A surface rich in glycine and alanine poses a particular chemical problem for an antibody: with few large side chains to grip, much of the recognition must rely on shallow packing and exposed backbone, and any polar group removed from water needs a new partner. The site considered here, on an N-acetyltransferase from Actinomycetes, mixed such small residues with aromatic and charged ones across helices, a strand and adjoining loops. Mutants of an antibody Fv were ranked against it, each in comparison with the running best. All structures and outcomes were computed, with effects inferred by comparing predicted interfaces, and none was measured.

The target sequence was: MKSDAKVTDAPGARRYEAHVEGRLAGFATYIRTPEMVAFLHTEVDPEFEGRGVGSSLARHALDEARERGQSVLAACPFIAGWIAHHPEYEDLEYRPRSAVSD

The starting Fv was: VH: EVQLVQSGAEVKKPGESLKISCKGSGYTFFANIIGWVRQMPGKGLEWMGDLFLEDSVTTYSEKFKVQVTISADKSISTAYLQWSSLKASDTAMYYCARVIYISSYGGSGYLDYWGQGTLVTVSS VL: DIVMTQTPLSLSVTPGQPASISCRSSQSVVNILGNTLLHWYLQKPGQSPQLLIYKASNRASGVPDRFSGSGSGTDFTLKISRVEAEDVGVYYCSQGLQPPATFGQGTKVEIK

Structure prediction before any mutation:
Amino acid sequence: MKSDAKVTDAPGARRYEAHVEGRLAGFATYIRTPEMVAFLHTEVDPEFEGRGVGSSLARHALDEARERGQSVLAACPFIAGWIAHHPEYEDLEYRPRSAVSD
Amino acid sequence: EVQLVQSGAEVKKPGESLKISCKGSGYTFFANIIGWVRQMPGKGLEWMGDLFLEDSVTTYSEKFKVQVTISADKSISTAYLQWSSLKASDTAMYYCARVIYISSYGGSGYLDYWGQGTLVTVSS
Amino acid sequence: DIVMTQTPLSLSVTPGQPASISCRSSQSVVNILGNTLLHWYLQKPGQSPQLLIYKASNRASGVPDRFSGSGSGTDFTLKISRVEAEDVGVYYCSQGLQPPATFGQGTKVEIK
């Protein structure tokens, strides 16, 4: 089902906000520099459970980081878990050097 | 209070199908990740895979990837572990647990709340 | 896969005495942010596992302060300063750095 959530950046509060029918349904807090964004904490209001709020927050915030040319540090459990299950966003992350394959 | 309640014990024969459940309450179910852990009789713990509940995307251990299906029903806040054809070697205790990822660089997390377990016995 | 090795596999302790369990990983379980992704679980007789320690040294909610975790890199220790009857069970270490998550073999703790 398509999410009804409208996601916007609220720089004054240092968070992305998701609104459903004009009500705050969830948010993802961050620290941002010109080079990167670090996501610290994500909450979804239980009343809006099952409406795709968390996924909309993650997708919008990560898509915007890509548009800005910023790398991503997913320090909050929700965004970290979301990226682990959506590997198309792994390219935004700073990655440890891996062992060179043969 | 976070609670994970699993379906009851099962006694099955080889070749039969089975679907066991894990129902969550006391937290935002869709914002969380549910993992499954196997404990064979007298043995330790093995991670099987986990599922991101909001969009039902799963990650599997390679050992279990073709043996089981992990899924969810969002409408009733329930995750499932399913076999299409049970083997005697599937006899074990199966736990669901909530998975907490620490960072994008901590790719498998830790398990902070566990269900009570579902004993599955497969014998001829 | 990262192999987790526990020693000893069995431990018999007089009530009130300390106990120590070692866990060694086949490679570092520290991520590039400096988080140590080593966790400890206790499975009491007839019960499901419960989280005891996360990130090497952080006690989970409700865990008594007689439990402590330490270590770095590949070598980790769980200590119980004074073992009580309720501490009986199997202790597992686990790494969460690289999928699949892996567990040690378990250390059974008994009271003499």

Binder residues are marked HC for the heavy chain or LC for the light chain, and numbering is sequential along each chain. In the starting model, CDR-H1 lay against target E49, G50 and the helix leading to H85. CDR-H2 spanned that helix and target G52 to S55, CDR-H3 reached from the helix to target E93 to R95, and CDR-L1 met target L73 and P96.

In the computational screen, HC E54Q in CDR-H2 was predicted to weaken binding. The glutamate had packed against target G52, G54 and S55, forming hydrogen bonds with the backbone of V53, G54 and S55 and with the S55 side chain. Backbone amides at the start of a helix suit a carboxylate, so removal of the charge was a plausible cause. The mutant could not be placed reliably, however, leaving the glutamine's contacts unknown.

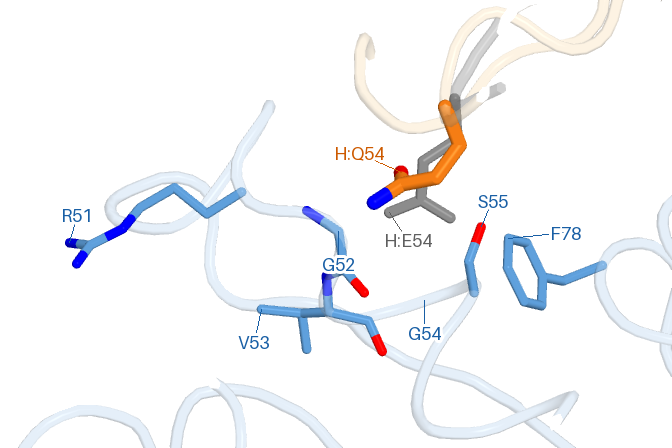
HC E54Q beside target R51 to S55 and F78, with the old side chain in gray, the new one in orange and target residues in blue. Throughout, dashed lines are the polar contacts of just the one model drawn; the text goes by what most predictions agree on, which may be fewer bonds.

The HC Y101I mutant, in CDR-H3, showed essentially unchanged predicted binding. Tyrosine had covered target A80, G81, A84 and H85, whereas isoleucine reached only the first two. Elsewhere, HC F30 gained packing against target V44, and HC E54 lost its contacts with target G52 and V53. The full reach of the ring appeared dispensable, but the mutation was not retained.

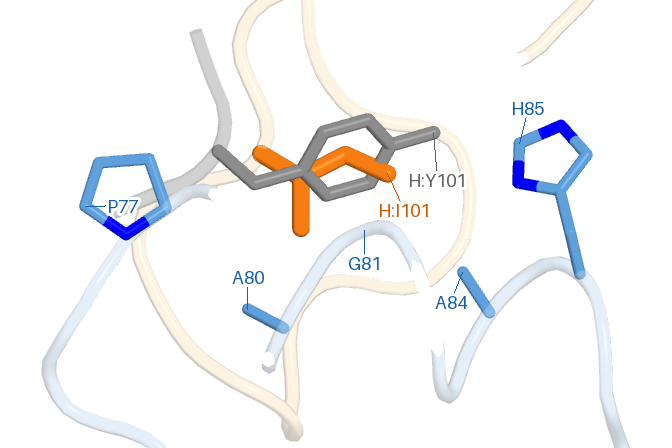
HC Y101I with target P77, A80, G81, A84 and H85.

It seemed that HC F30K, in CDR-H1, left modelled affinity about where it was. Phenylalanine had rested on target E49 and G50, with its backbone hydrogen-bonded to E49. Lysine made no persistent contact, even with that acidic residue, which suggested that this edge of the interface contributed little.

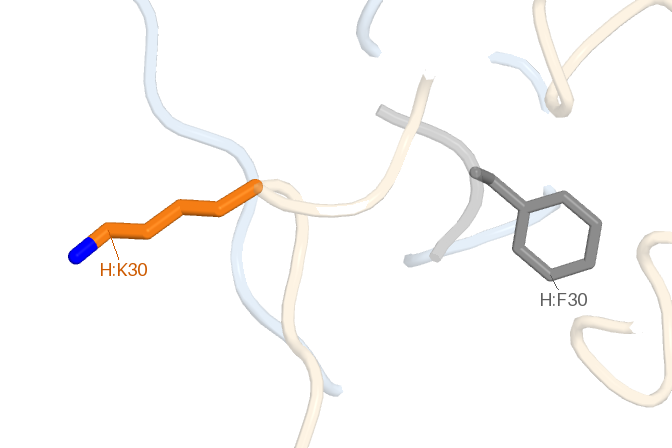
HC F30K, with the old binder superimposed on the new pose and no target residue near enough to draw.

With HC F30G, the Fv was expected to bind no differently. Glycine gave up the ring's packing on target E49 and G50 while preserving the backbone hydrogen bond to E49, an interaction that requires no side chain. The ring again appeared to be optional.

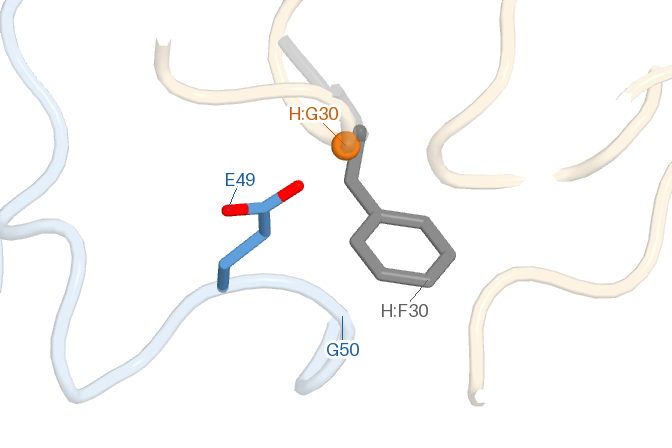
HC F30G beside target E49 and G50.

The computed reading of HC S103G, in CDR-H3, was that it probably made no real difference to affinity. Both serine and glycine only grazed target A74 and A80, so removing the hydroxymethyl group sacrificed no substantial contact.

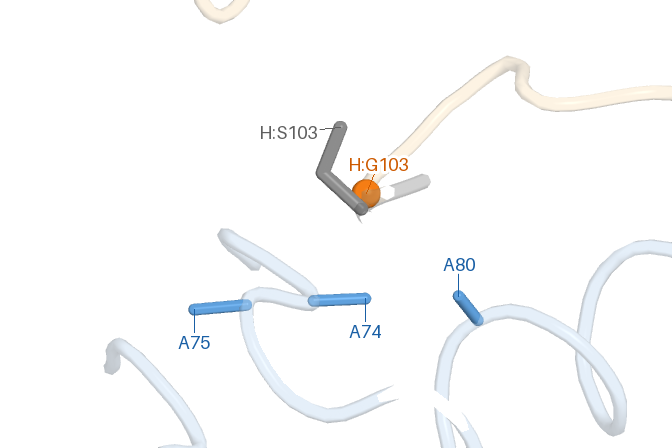
HC S103G near target A74, A75 and A80.

The screen predicted that HC Y27D, in CDR-H1, would leave binding largely unchanged. Tyrosine had made glancing contact with target E49, and aspartate lay just as loosely against P46 and E49. Neither the added negative charge nor a loss of packing between HC S104 and target E93 carried an evident penalty.

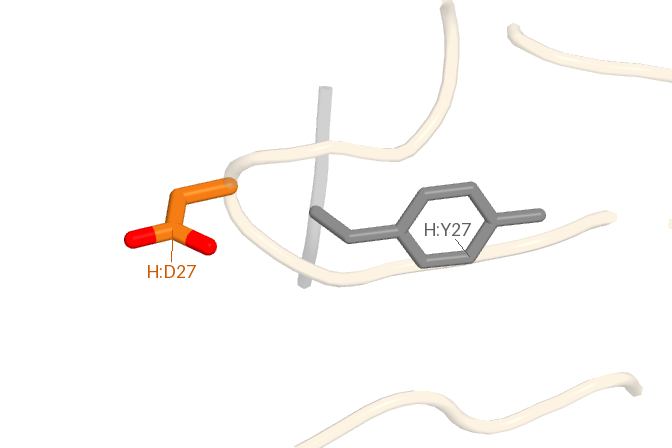
HC Y27D, with no target residue close enough to be shown.

The HC Y27K mutant showed much the same predicted binding as the running best. Lysine gave up the marginal contact with target E49 and found no lasting partner, while HC F30 gained packing on target V44. Tolerance of either charge implied a peripheral position, and the starting design remained the running best.

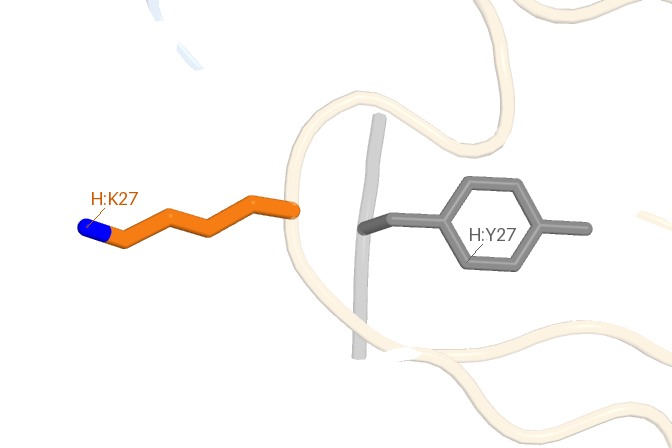
HC Y27K, with no target residue within drawing distance.

HC I33T, in CDR-H1, appeared to leave modelled affinity higher. Isoleucine had pressed against target G81 and H85, whereas threonine only brushed H85. In CDR-H3, HC S104 lost packing on target E93 but gained a hydrogen bond to the backbone of target A74, and HC Y105 gained one to the backbone of E93. The smaller, still β-branched residue may have let the neighbouring loop settle more favourably. This mutant became the running best.

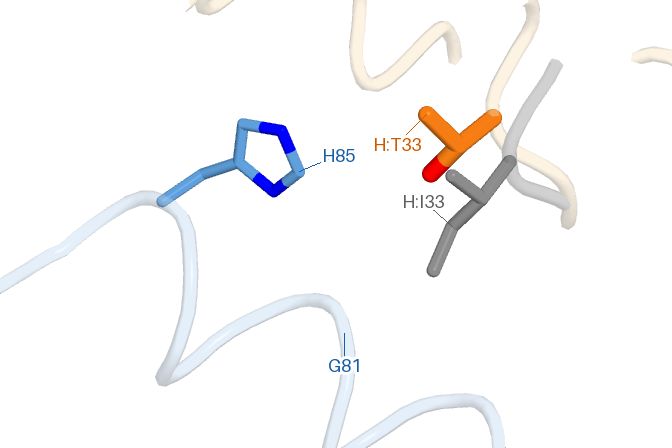
HC I33T beside target G81 and H85.

HC T33E was expected to make the Fv bind far worse. Glutamate, like threonine, scarcely reached target H85, but HC D50 lost its hydrogen bond to that histidine, and HC E54 lost contacts with target G52 and V53. Added packing on target P77, F78 and H86 did not compensate. A longer, charged side chain near HC D50 may have disturbed the polar arrangement around the histidine.

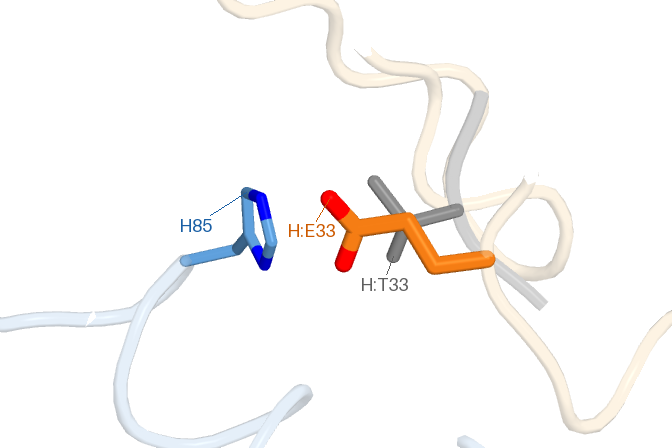
HC T33E beside target H85.

For HC Y105S, in CDR-H3, the calculation pointed to a probable loss of affinity. Tyrosine had packed against target E93 and Y94 and hydrogen-bonded to the backbone of both. Serine made only a hydrogen bond from its own backbone to E93, and HC S104 lost its bonds to target A74. The tyrosine therefore seemed both to hold the target loop and to steady its neighbour.

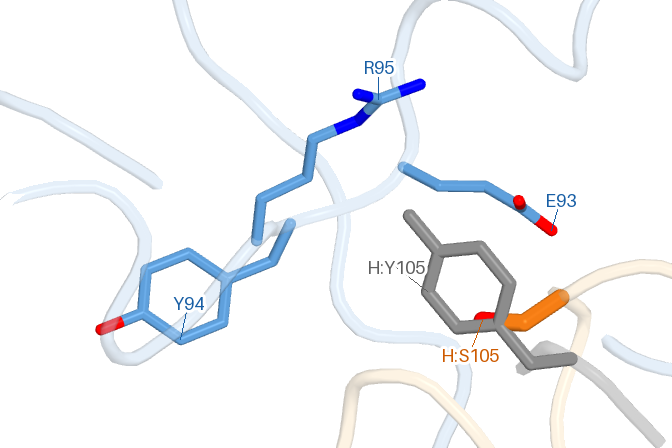
HC Y105S with target E93, Y94 and R95.

When screened, HC S103D was predicted to weaken binding. Aspartate touched target A74 and A80 as lightly as serine had, but HC S104 and HC Y105 each lost a hydrogen bond to target E93. HC Y101 also lost packing on target H85, although HC S104 gained some on A74. Since glycine had been tolerated in the starting design, the added charge or bulk was a likelier cause than the missing hydroxyl.

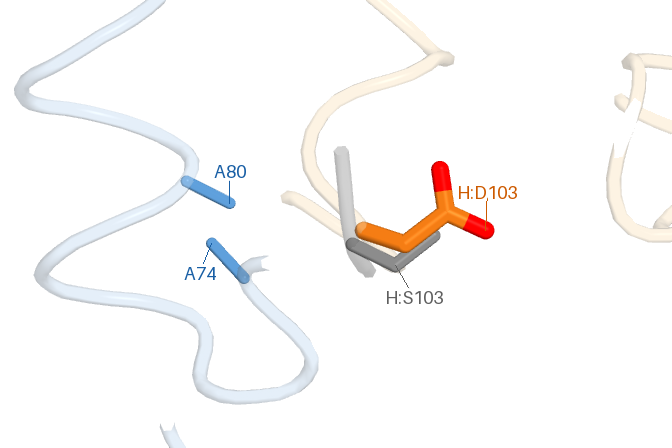
HC S103D near target A74 and A80.

The HC T59A mutant, in CDR-H2, showed poorer predicted binding. Threonine and alanine both lay at the limit of contact with target H85, and the only interaction lost was between LC L33 and target P96. These contacts did not readily explain the result.

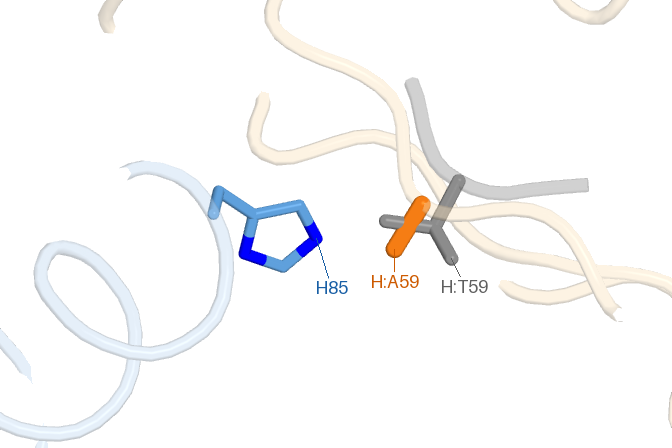
HC T59A near target H85.

It seemed that HC Y105K left computed affinity lower. Lysine merely skimmed target A84 and E93, replacing neither the tyrosine's packing nor its hydrogen bonds at E93 and Y94. HC S104 again lost its bonds to target A74, and LC L33 its packing on P96, despite new contacts elsewhere with target P77, I83 and H85. Together with the serine result, this suggested that neither a hydroxyl nor length alone could replace the phenolic ring.

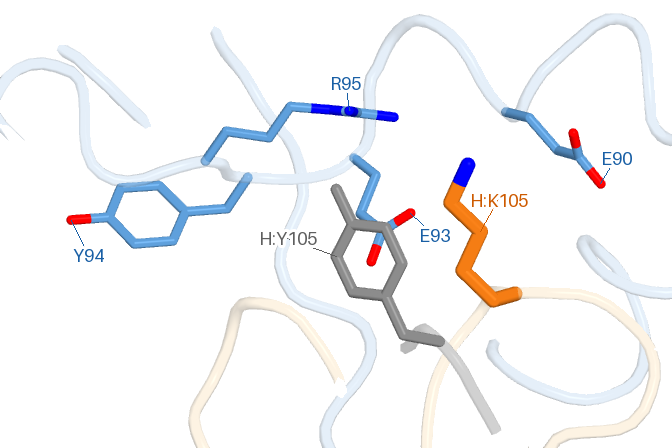
HC Y105K with target E90, E93, Y94 and R95.

With HC F52M, in CDR-H2, the Fv was modelled as binding no differently. Methionine reproduced the packing of phenylalanine on target F78, G81, W82 and H85, although HC D55 lost hydrogen bonds to target S55 and W82. A flexible hydrophobic side chain could apparently fill this aromatic-lined hollow about as well as a ring. The running best still carried HC I33T alone.

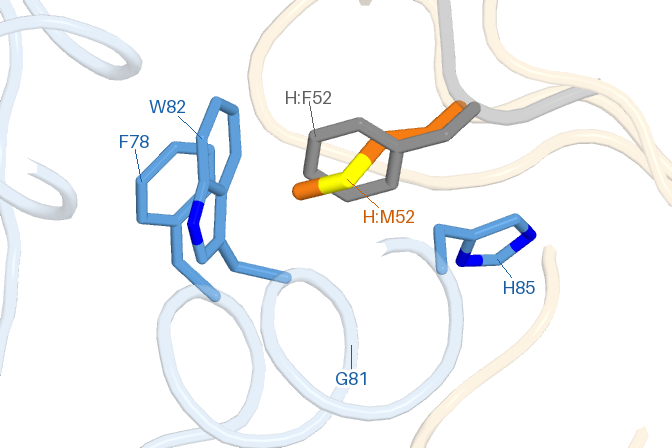
HC F52M among target F78, G81, W82 and H85.

The computed reading of HC T33L was a probable large loss of affinity. Threonine had sat lightly against target H85, but the leucine mutant gave no dependable binding pose from which to read contacts. Threonine's advantage over isoleucine, glutamate and leucine was consistent with limited room at this position, though that remained an inference.

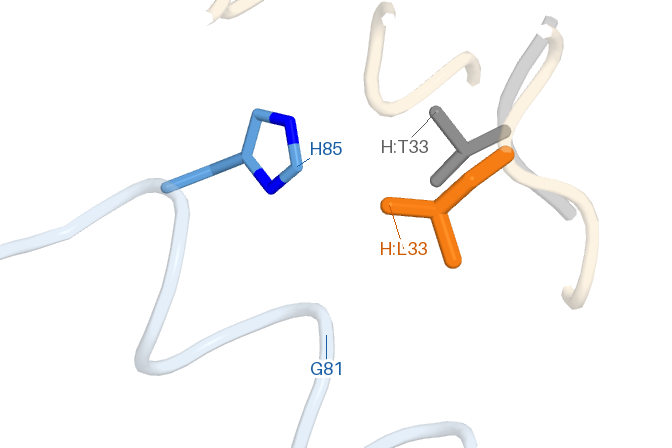
HC T33L with target G81 and H85.

In the screen, LC P99K in CDR-L3 was predicted to strengthen binding. Proline had made no sustained contact with the target, whereas lysine formed a hydrogen bond to target H85. Its long side chain presumably brought a donor within reach of a histidine already engaged by the heavy chain, although removing proline might also have relaxed the loop. The mutation joined HC I33T in the running best.

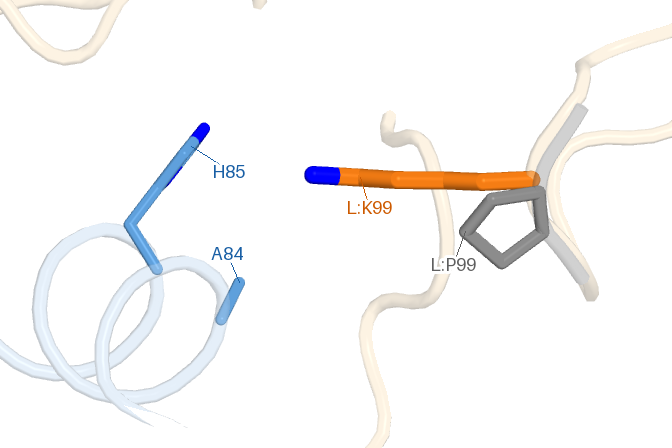
LC P99K beside target A84 and H85.

The HC E54D mutant showed far better predicted binding. Aspartate kept the packing on target G52 and F78 and the hydrogen bonds to the backbone and side chain of S55. It gave up glutamate's packing on G54 and S55 and its bonds to the V53 and G54 backbone. Meanwhile, HC F30 and the framework residue HC K74 came to rest on target G50, the latter also hydrogen-bonding to its backbone. The shorter side chain may have drawn this loop closer while preserving the charge that glutamine lacked. The mutation was carried forward.

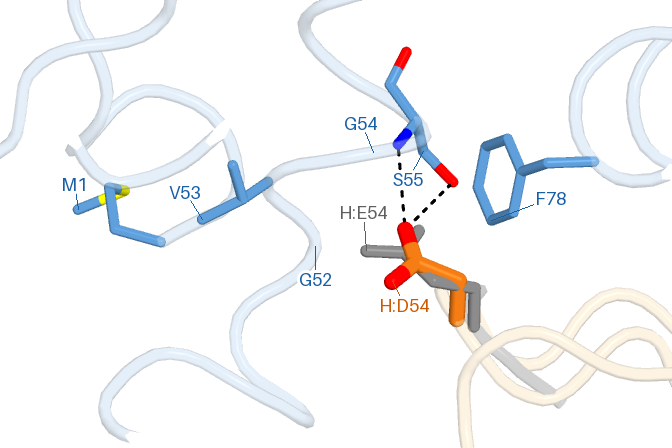
HC E54D with target M1, G52 to S55 and F78.

HC F30Y appeared to leave modelled affinity where it was. Phenylalanine had packed on target G50 alone, and tyrosine extended this to E49, but HC K74 lost its hydrogen bond to the G50 backbone. The changes may have offset one another at a position that had already tolerated lysine and glycine, and the mutation was not kept.

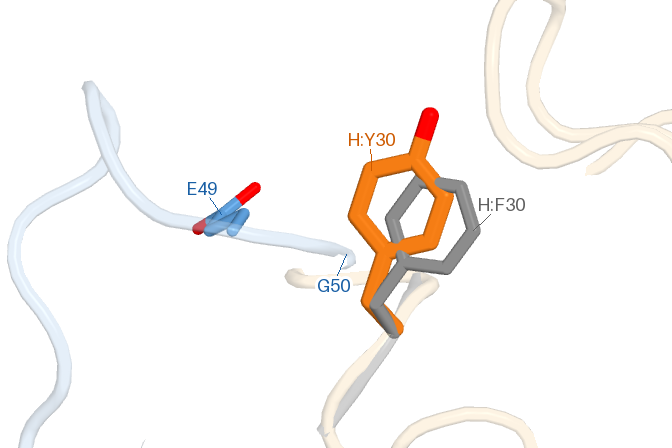
HC F30Y beside target E49 and G50.

The best design overall combined HC I33T, HC E54D and LC P99K. It was predicted to bind far better than the starting Fv, and its interface was modelled with confidence.

Its sequence was: VH: EVQLVQSGAEVKKPGESLKISCKGSGYTFFANTIGWVRQMPGKGLEWMGDLFLDDSVTTYSEKFKVQVTISADKSISTAYLQWSSLKASDTAMYYCARVIYISSYGGSGYLDYWGQGTLVTVSS VL: DIVMTQTPLSLSVTPGQPASISCRSSQSVVNILGNTLLHWYLQKPGQSPQLLIYKASNRASGVPDRFSGSGSGTDFTLKISRVEAEDVGVYYCSQGLQKPATFGQGTKVEIK

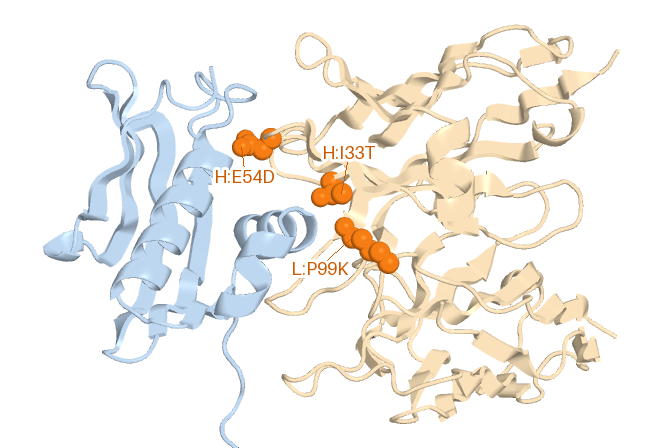
The whole final complex, with the target in pale blue, the binder in pale orange and the side chains that differ from the start as orange spheres.

Taken together, the predictions favoured a binder that surrounded target H85 and held the backbone on either side of its helix. Around the histidine, they favoured a compact threonine at HC 33, threonine over alanine at HC 59, and a long hydrogen-bond donor, lysine, at LC 99, which in the final model also reached the backbone of target A84. HC D50, HC D55 and HC V57 contributed further contacts in this region but were never varied. The helix face was covered by hydrophobic side chains at HC 52 and HC 101, neither of which had to be aromatic when changed singly. On the flanks, the models preferred a short carboxylate at HC 54 against target S55, and tyrosine at HC 105 against target E93 and Y94, supported by hydrogen bonds from HC S104.

HC 27 and HC 30 accepted varied chemistry without predicted benefit. The changes to avoid, according to the models, were a neutral amide at HC 54, larger or acidic residues at HC 33, aspartate at HC 103, and exchange of the HC 105 ring for a small or flexible polar side chain. At both HC 33 and HC 54, the favoured residue made less direct contact than the one it replaced, suggesting that a side chain for this site was best judged by how well it let the rest of the interface fit.